# Editing a nanobody against an Anabaena ATPase

The target is an ATPase from Anabaena sp. FACHB-1237, possibly a single domain of it: MDNLLSQVKAESSAINSVNIGNISIFGGADKSYESDPLMDNLLSQVKGDIAKKEAEEELRKQAEIAREKQRQAEIKAQELVKLEKQAQEWLKKLDPLSTEGLWFEGFARNYPSKLAAAIDYLNDN

The starting nanobody, numbered sequentially rather than by an antibody scheme, is: QVQLVESGGGLVQAGDSLRLSCAASGRTSSTKILGWFRQAPGKERERVASIFISNGNIDYADSVKGRFTISRDNAKRTLYLQMNTLKPEDTAVYYCAARTRSRKDYWGQGTQVTVSS

A model of the two together, with the target as the first chain:
Amino acid sequence: MDNLLSQVKAESSAINSVNIGNISIFGGADKSYESDPLMDNLLSQVKGDIAKKEAEEELRKQAEIAREKQRQAEIKAQELVKLEKQAQEWLKKLDPLSTEGLWFEGFARNYPSKLAAAIDYLNDN
Amino acid sequence: QVQLVESGGGLVQAGDSLRLSCAASGRTSSTKILGWFRQAPGKERERVASIFISNGNIDYADSVKGRFTISRDNAKRTLYLQMNTLKPEDTAVYYCAARTRSRKDYWGQGTQVTVSS
């Protein structure tokens, strides 16, 4: 009883397995599960080829993600350099007794440096 | 443009409390910073307290920290300054101020606070 049910389930699963490349003939029983060594070797090779292609696709996806991550990091680094230069020039010109200087003094109290505060202050939208 | 109108000033004795209000009108949605300044006779204007809208940070001048509390009610478009344990050196004209994203400052007319010993 359990062997028959397991065999039916295995054949049903094979019908739905499009990406594995092990295609069953719809509407008919699979060809014999022969002890033919040549057929067993062919099936094993096909399964290995599918697994290899899936591994290669995953590596390609990981490489694409890494490349995009590196590009975004480079863009962010360039933006930071530009913002830092802008903030340094602004700080040089800031009158600490002016209205803006008084606003900035309060803003900067919770920052590790005036430069870090100025970067955020100038670019807070 | 933003209009600011202060109220709640007056004459009190040392140790008393006062609550200042600042009603805001106009294009208040562009406001970046809200705060209170004060200026005593013969002295430079000084920042008392501020709220930075973007991150919610609040800052107080050392001379008022622990005694004054800044707050706002967005529904009423009103900024408050609760001043507790007032001292004669707190005597000043208190100004409500706002800074917009376009870097323009708007000021109220000021309200006098006088603390007698």
């Amino acid at each position: 009883m359990d062997n028959l049910l397991s065999q039916v389930k295995a054949e049903s699963s094979a019908i739905n397995s499009v990406n594995i490349g092990n295609i069953s003939i719809f509407g008919g029983a699979d060809k014999s599960y022969e002890s033919d060594p040549l057929m067993d070797n062919l099936l094993s090779q096909v399964k290995g080829d599918i697994a290899k292609k899936e591994a290669e696709e995953e590596l390609r996806k990981q490489a694409e993600i890494a490349r995009e991550k590196q590009r975004q990091a480079e863009i962010k680094a360039q933006e930071l350099v530009k913002l830092e230069k802008q903030a340094q020039e602004w700080l040089k010109k800031l009158d600490p007794l002016s209205t803006e200087g008084l606003w900035f003094e309060g803003f900067a109290r919770n920052y590790p440096s005036k430069l870090a505060a100025a970067i955020d202050y100038l670019n807070d939208n | 443009q933003v209009q600011l109108v202060e109220s709640g000033g007056g004459l009190v004795q040392a140790g008393d409390s006062l609550r200042l209000s600042c009603a805001a009108s106009g294009r208040t949605s562009s406001t970046k910073i809200l705060g209170w300044f004060r200026q005593a006779p013969g002295k430079e204007r000084e920042r008392v307290a501020s709220i930075f809208i973007s991150n919610g940070n609040i800052d107080y001048a050392d001379s008022v920290k622990g005694r004054f509390t800044i707050s706002r009610d967005n529904a009423k478009r009103t900024l408050y300054l609760q001043m507790n344990t007032l001292k004669p050196e707190d005597t000043a004209v208190y100004y409500c101020a706002a800074r917009t994203r376009s870097r323009k400052d708007y000021w109220g007319q000021g309200t006098q606070v006088t603390v007698s010993s």

All structures and effects on binding described here come from prediction, not laboratory measurement.

## K32Y, G35Q and A98Y

Together, K32Y, G35Q and A98Y are predicted to be highly detrimental to binding relative to the starting baseline. Binder K32, in CDR1, originally hydrogen-bonds to the backbone of target Y121, while G35 and A98 only graze target W103. Larger side chains may crowd this tryptophan, but the variant cannot be placed reliably enough to tell.

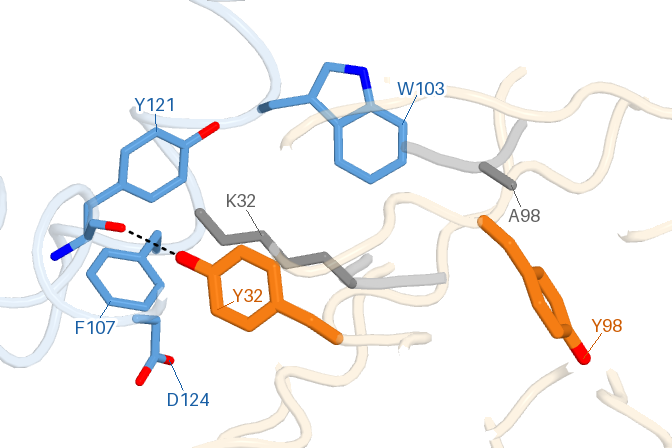
K32Y and A98Y near target W103, F107, Y121 and D124, with old side chains gray, new ones orange and target residues blue. Each close-up shows one of several predicted models, with close polar atoms joined by dashes; some don't hold up in repeat predictions, and the text doesn't count them.

## S54G, R99F and D105H

The S54G, R99F, D105H variant is predicted to bind worse than the baseline. In CDR3, phenylalanine still packs against target E100 and W103, but lacks the arginine's salt bridge to E100 and hydrogen bond to target Y121. Binder H105 loses the hydrogen bond to target W103, and G54 in CDR2 loses the one to target D124. These polar losses plausibly explain the decline.

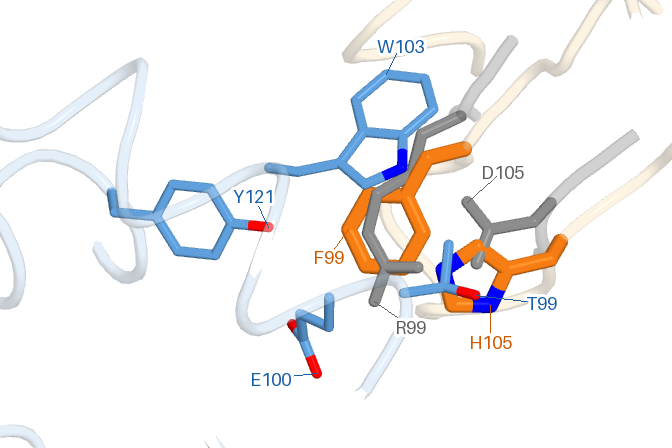
R99F and D105H with target T99, E100, W103 and Y121.

## R101L and D105S

With R101L and D105S, predicted binding goes up, and both CDR3 edits enter the baseline. Binder S105 keeps the hydrogen bond to target W103 but stops packing on target T99. Position 101 goes from brushing target N125 to having no stable contact. Binder R99 gains packing against target Y121 and N125, although hydrogen bonds from binder R47 and S54 disappear. The benefit may be indirect and cannot be assigned to either edit.

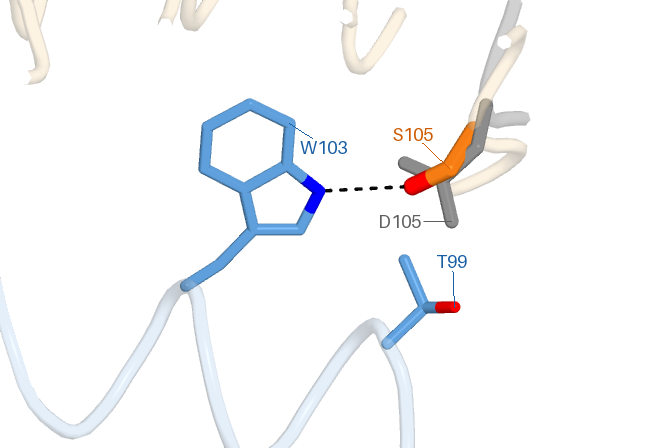
D105S with target T99 and W103.

## F52Y, S54P and N55R

Combining F52Y, S54P and N55R greatly weakens predicted affinity. In CDR2, Y52 keeps contact with target F107, leaves target G106 and hydrogen-bonds to target D124. Binder R55, replacing a nearly disengaged asparagine, forms a salt bridge with target D120 and a hydrogen bond with target Y111. These favorable-looking contacts do not explain the loss. Proline, which barely reaches the target, may constrain the loop unfavorably.

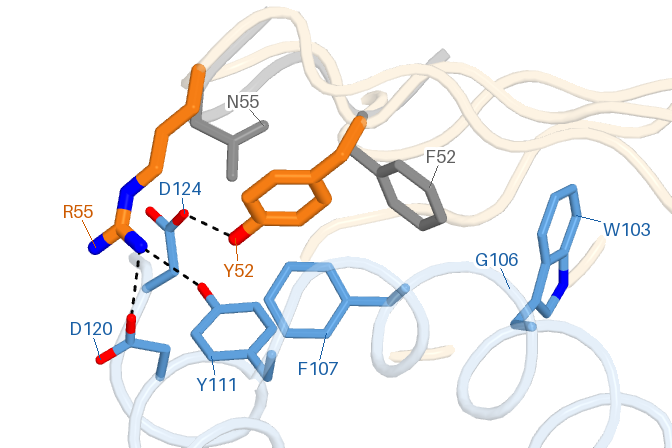
F52Y and N55R with target W103, G106, F107, Y111, D120 and D124.

## A98N and R99F

Variant A98N, R99F behaves in the model as a severely compromised binder. Binder N98 loses alanine's marginal contact with target W103. Binder F99 lies against target E100, W103 and Y121, but again supplies neither the salt bridge nor the hydrogen bond, suggesting that packing alone cannot replace arginine here.

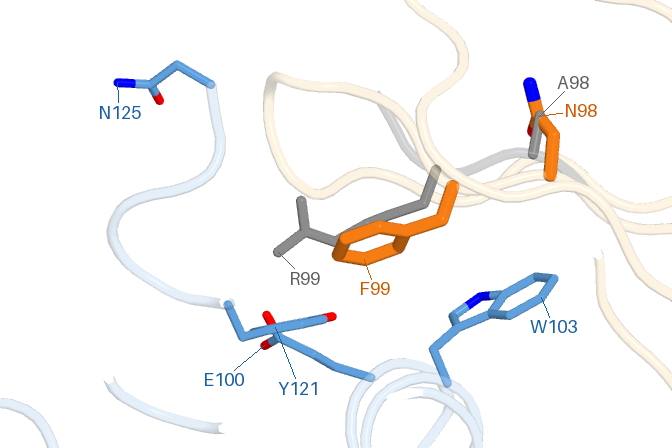
R99F and A98N with target E100, W103, Y121 and N125.

## L34I and S50R

The L34I, S50R form is expected to grip the target far less tightly. Binder L34 in CDR1 and S50 in CDR2 both lie at the fringe of target W103. Arginine may be too large for that space, though without a dependable model of the complex this remains conjecture.

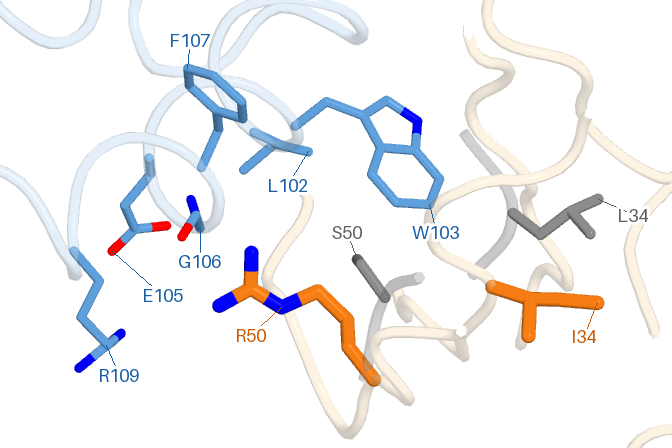
S50R and L34I near target L102, W103, E105, G106, F107 and R109.

## F52Y, S54P and S105D

F52Y, S54P and S105D are together likely to be detrimental to binding, according to the prediction. The restored binder D105 packs on target T99 again and keeps the hydrogen bond to target W103. Binder Y52 again exchanges packing on target G106 for a hydrogen bond to target D124, while P54 stays peripheral. Binder I33 and R99 both lose packing on target Y121, which may outweigh the gains.

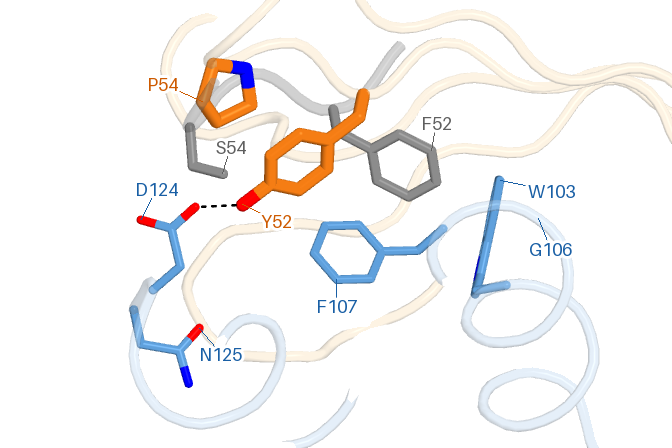
F52Y and S54P with target W103, G106, F107, D124 and N125.

## R99H and S105T

The R99H, S105T variant is predicted to bind worse. Binder H99 hydrogen-bonds to target W103 and Y121, and T105 adds packing on target T99 and W103. However, the shorter, mostly neutral histidine forms no salt bridge with target E100 and loses contact with target N125. Arginine's charge and reach therefore seem to matter, although the threonine may contribute.

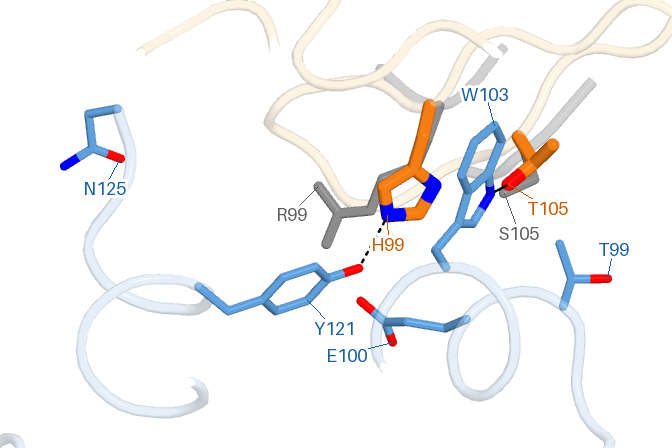
R99H and S105T with target T99, E100, W103, Y121 and N125.

## F52L and R99G

With F52L and R99G, computed binding drops sharply. The edits remove both the aromatic ring resting on target G106 and F107 and the side chain linking target E100, W103, Y121 and N125. No trustworthy arrangement emerges, perhaps because CDR2 and CDR3 lose support at once.

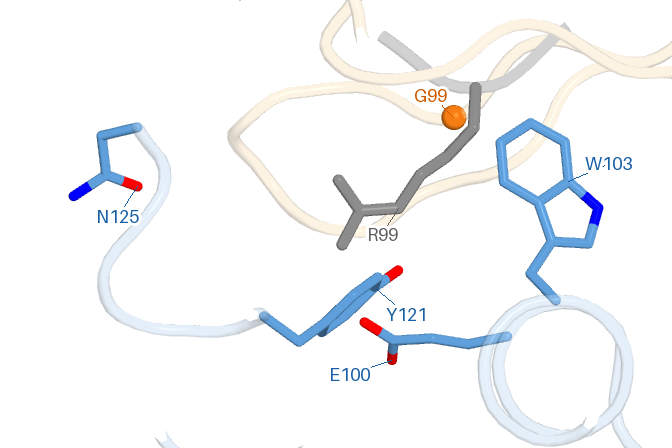
R99G near target E100, W103, Y121 and N125.

## I33F and S50R

Pairing I33F with S50R greatly weakens predicted affinity. Baseline I33, in CDR1, packs against target W103, Y121 and N125, and S50 also borders W103. Both replacements add bulk, and as with the earlier S50R variant, the binding geometry is uncertain. Crowding is a reasonable inference, but neither edit is tested alone.

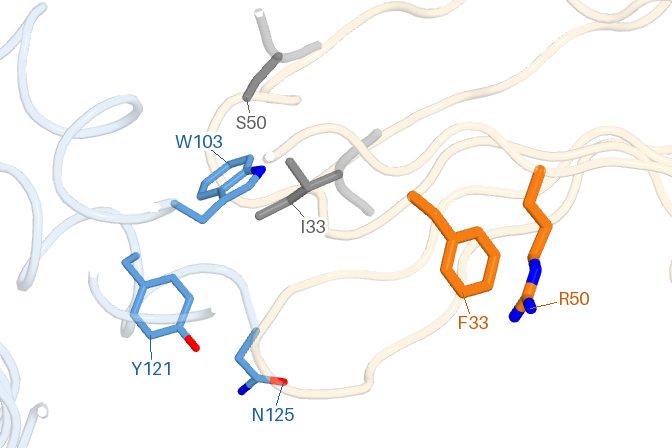
I33F and S50R near target W103, Y121 and N125.

## S50D, S54K and R99S

Variant S50D, S54K, R99S is modelled as a much poorer binder. Binder D50 packs more closely on target W103, and K54 gains a salt bridge to target D120 and a hydrogen bond to the backbone of target N123. Binder S99, however, retains only packing on W103, and framework R47 loses its salt bridge with target E105. The CDR2 gains apparently cannot offset these losses.

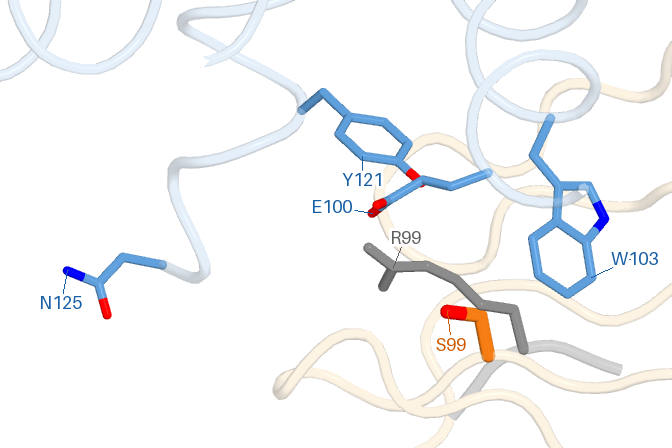
R99S with target E100, W103, Y121 and N125.

## S54P and R103G

The S54P, R103G form is predicted to hold the target much less tightly. Glycine removes the hydrogen bond from binder R103, in CDR3, to the backbone of target L122, and only skims target E100. Binder P54 makes no lasting contact, and binder F52 slips off target G106. Every S54P variant fares worse, which casts suspicion on proline without isolating its effect.

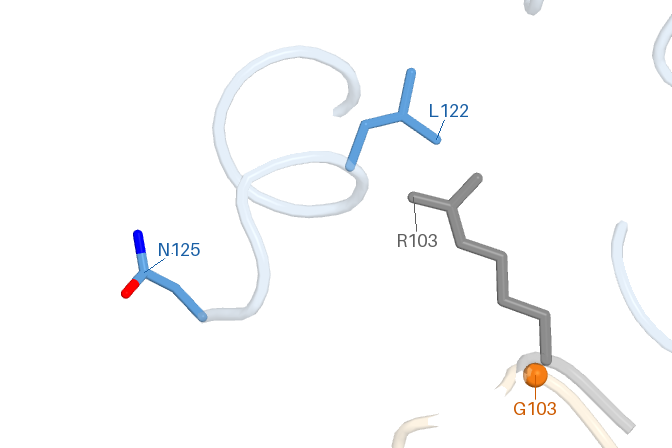
R103G with target L122 and N125.

## F52Y, N55R and N57I

F52Y, N55R and N57I are jointly predicted to benefit binding, and all three join the baseline. Binder Y52 keeps its packing on target G106 and F107, adds target W103, and hydrogen-bonds to the backbone of W103 and F107. Binder R55 lies along F107 and forms salt bridges with target D120 and D124. Binder I57 packs on target F107 and N110, where asparagine had no stable contact, and the retained S54 hydrogen-bonds to the backbone of target D124.

CDR2 thus surrounds an aromatic target residue with nonpolar surface while matching nearby negative charge. F52Y and N55R earlier fared badly alongside S54P, so the difference may reflect keeping serine, adding isoleucine, or both.

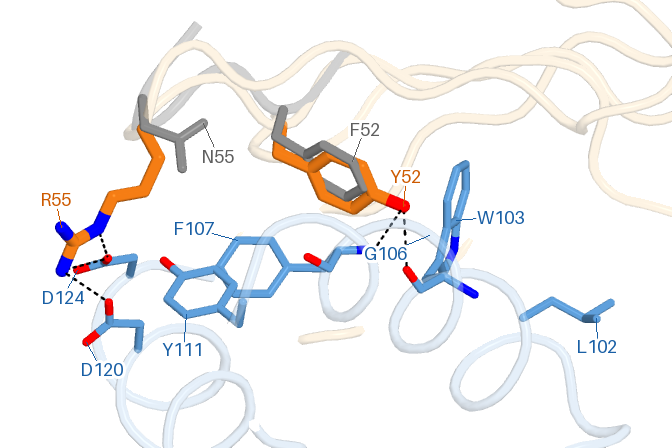
F52Y and N55R with target L102, W103, G106, F107, Y111, D120 and D124.

## R55Q and D59E

The R55Q, D59E variant is expected to bind about as well as the baseline, which is retained. Binder Q55 still packs on target F107 but loses the salt bridges to target D120 and D124. Binder E59, in CDR2, loses the salt bridge to target R109, keeps the hydrogen bond to target N110 and adds packing there. These salt bridges thus appear dispensable, unless the edits compensate for each other.

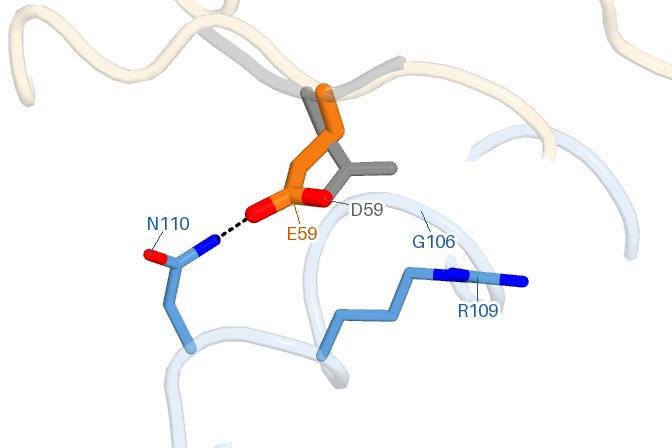
D59E with target G106, R109 and N110.

## I33V, D59E and R103E

With I33V, D59E and R103E, predicted binding falls steeply, and the complex cannot be modelled with confidence. Valine shortens the side chain packed against target W103, Y121 and N125. Glutamate at binder position 103 replaces the donor to the target L122 backbone and may repel target E100. Because D59E was tolerated alongside R55Q, the other edits are the likelier causes.

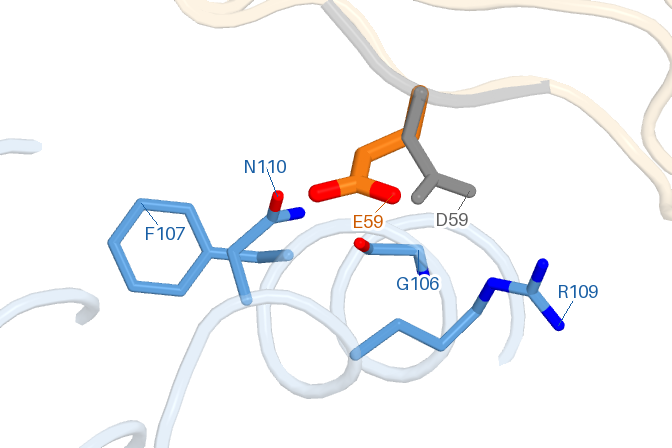
D59E near target G106, F107, R109 and N110, with the variant overlaid on the earlier design's pose.

## The resulting design and the target's preferences

The best design carries F52Y, N55R, N57I, R101L and D105S. It is predicted to bind far better than the starting nanobody, with moderate confidence in the interface.

Its sequence is: QVQLVESGGGLVQAGDSLRLSCAASGRTSSTKILGWFRQAPGKERERVASIYISRGIIDYADSVKGRFTISRDNAKRTLYLQMNTLKPEDTAVYYCAARTLSRKSYWGQGTQVTVSS

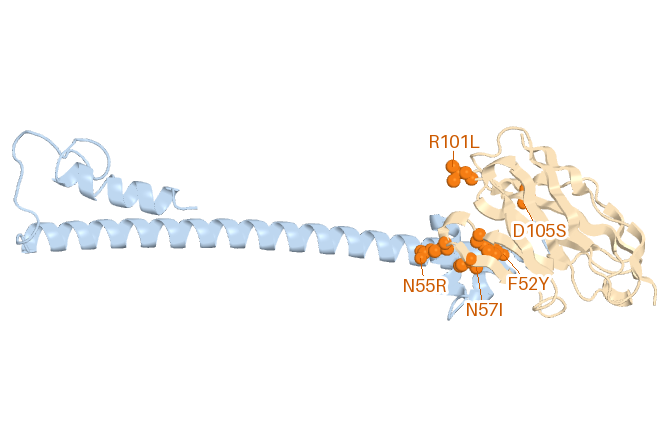
The final complex, with the target pale blue, the binder pale orange and side chains differing from the start as orange spheres.

The predictions favor a binder that encloses the helical target residues W103 and F107. Binder I33, F37, S50, Y52 and A97 pack around W103, and a small polar residue, S105, hydrogen-bonds to it. Target F107 is well served by tyrosine at binder position 52, isoleucine at 57 and a long side chain at 55, whose charge appears optional.

Binder position 99 seems to need arginine, which pairs with target E100 and reaches Y121 and N125; every variant replacing it fares worse. The predictions also favor keeping binder R103 for its hydrogen bond to the target backbone. Binder R47 pairs with target E105, and D59 and D62 with target R109, although the salt bridge from position 59 may be expendable.

The models argue against proline at binder position 54, extra bulk at 35, 50 or 98, and resizing I33. Because edits always came in combination, these preferences are inferences, and additional salt bridges alone do not ensure better predicted binding.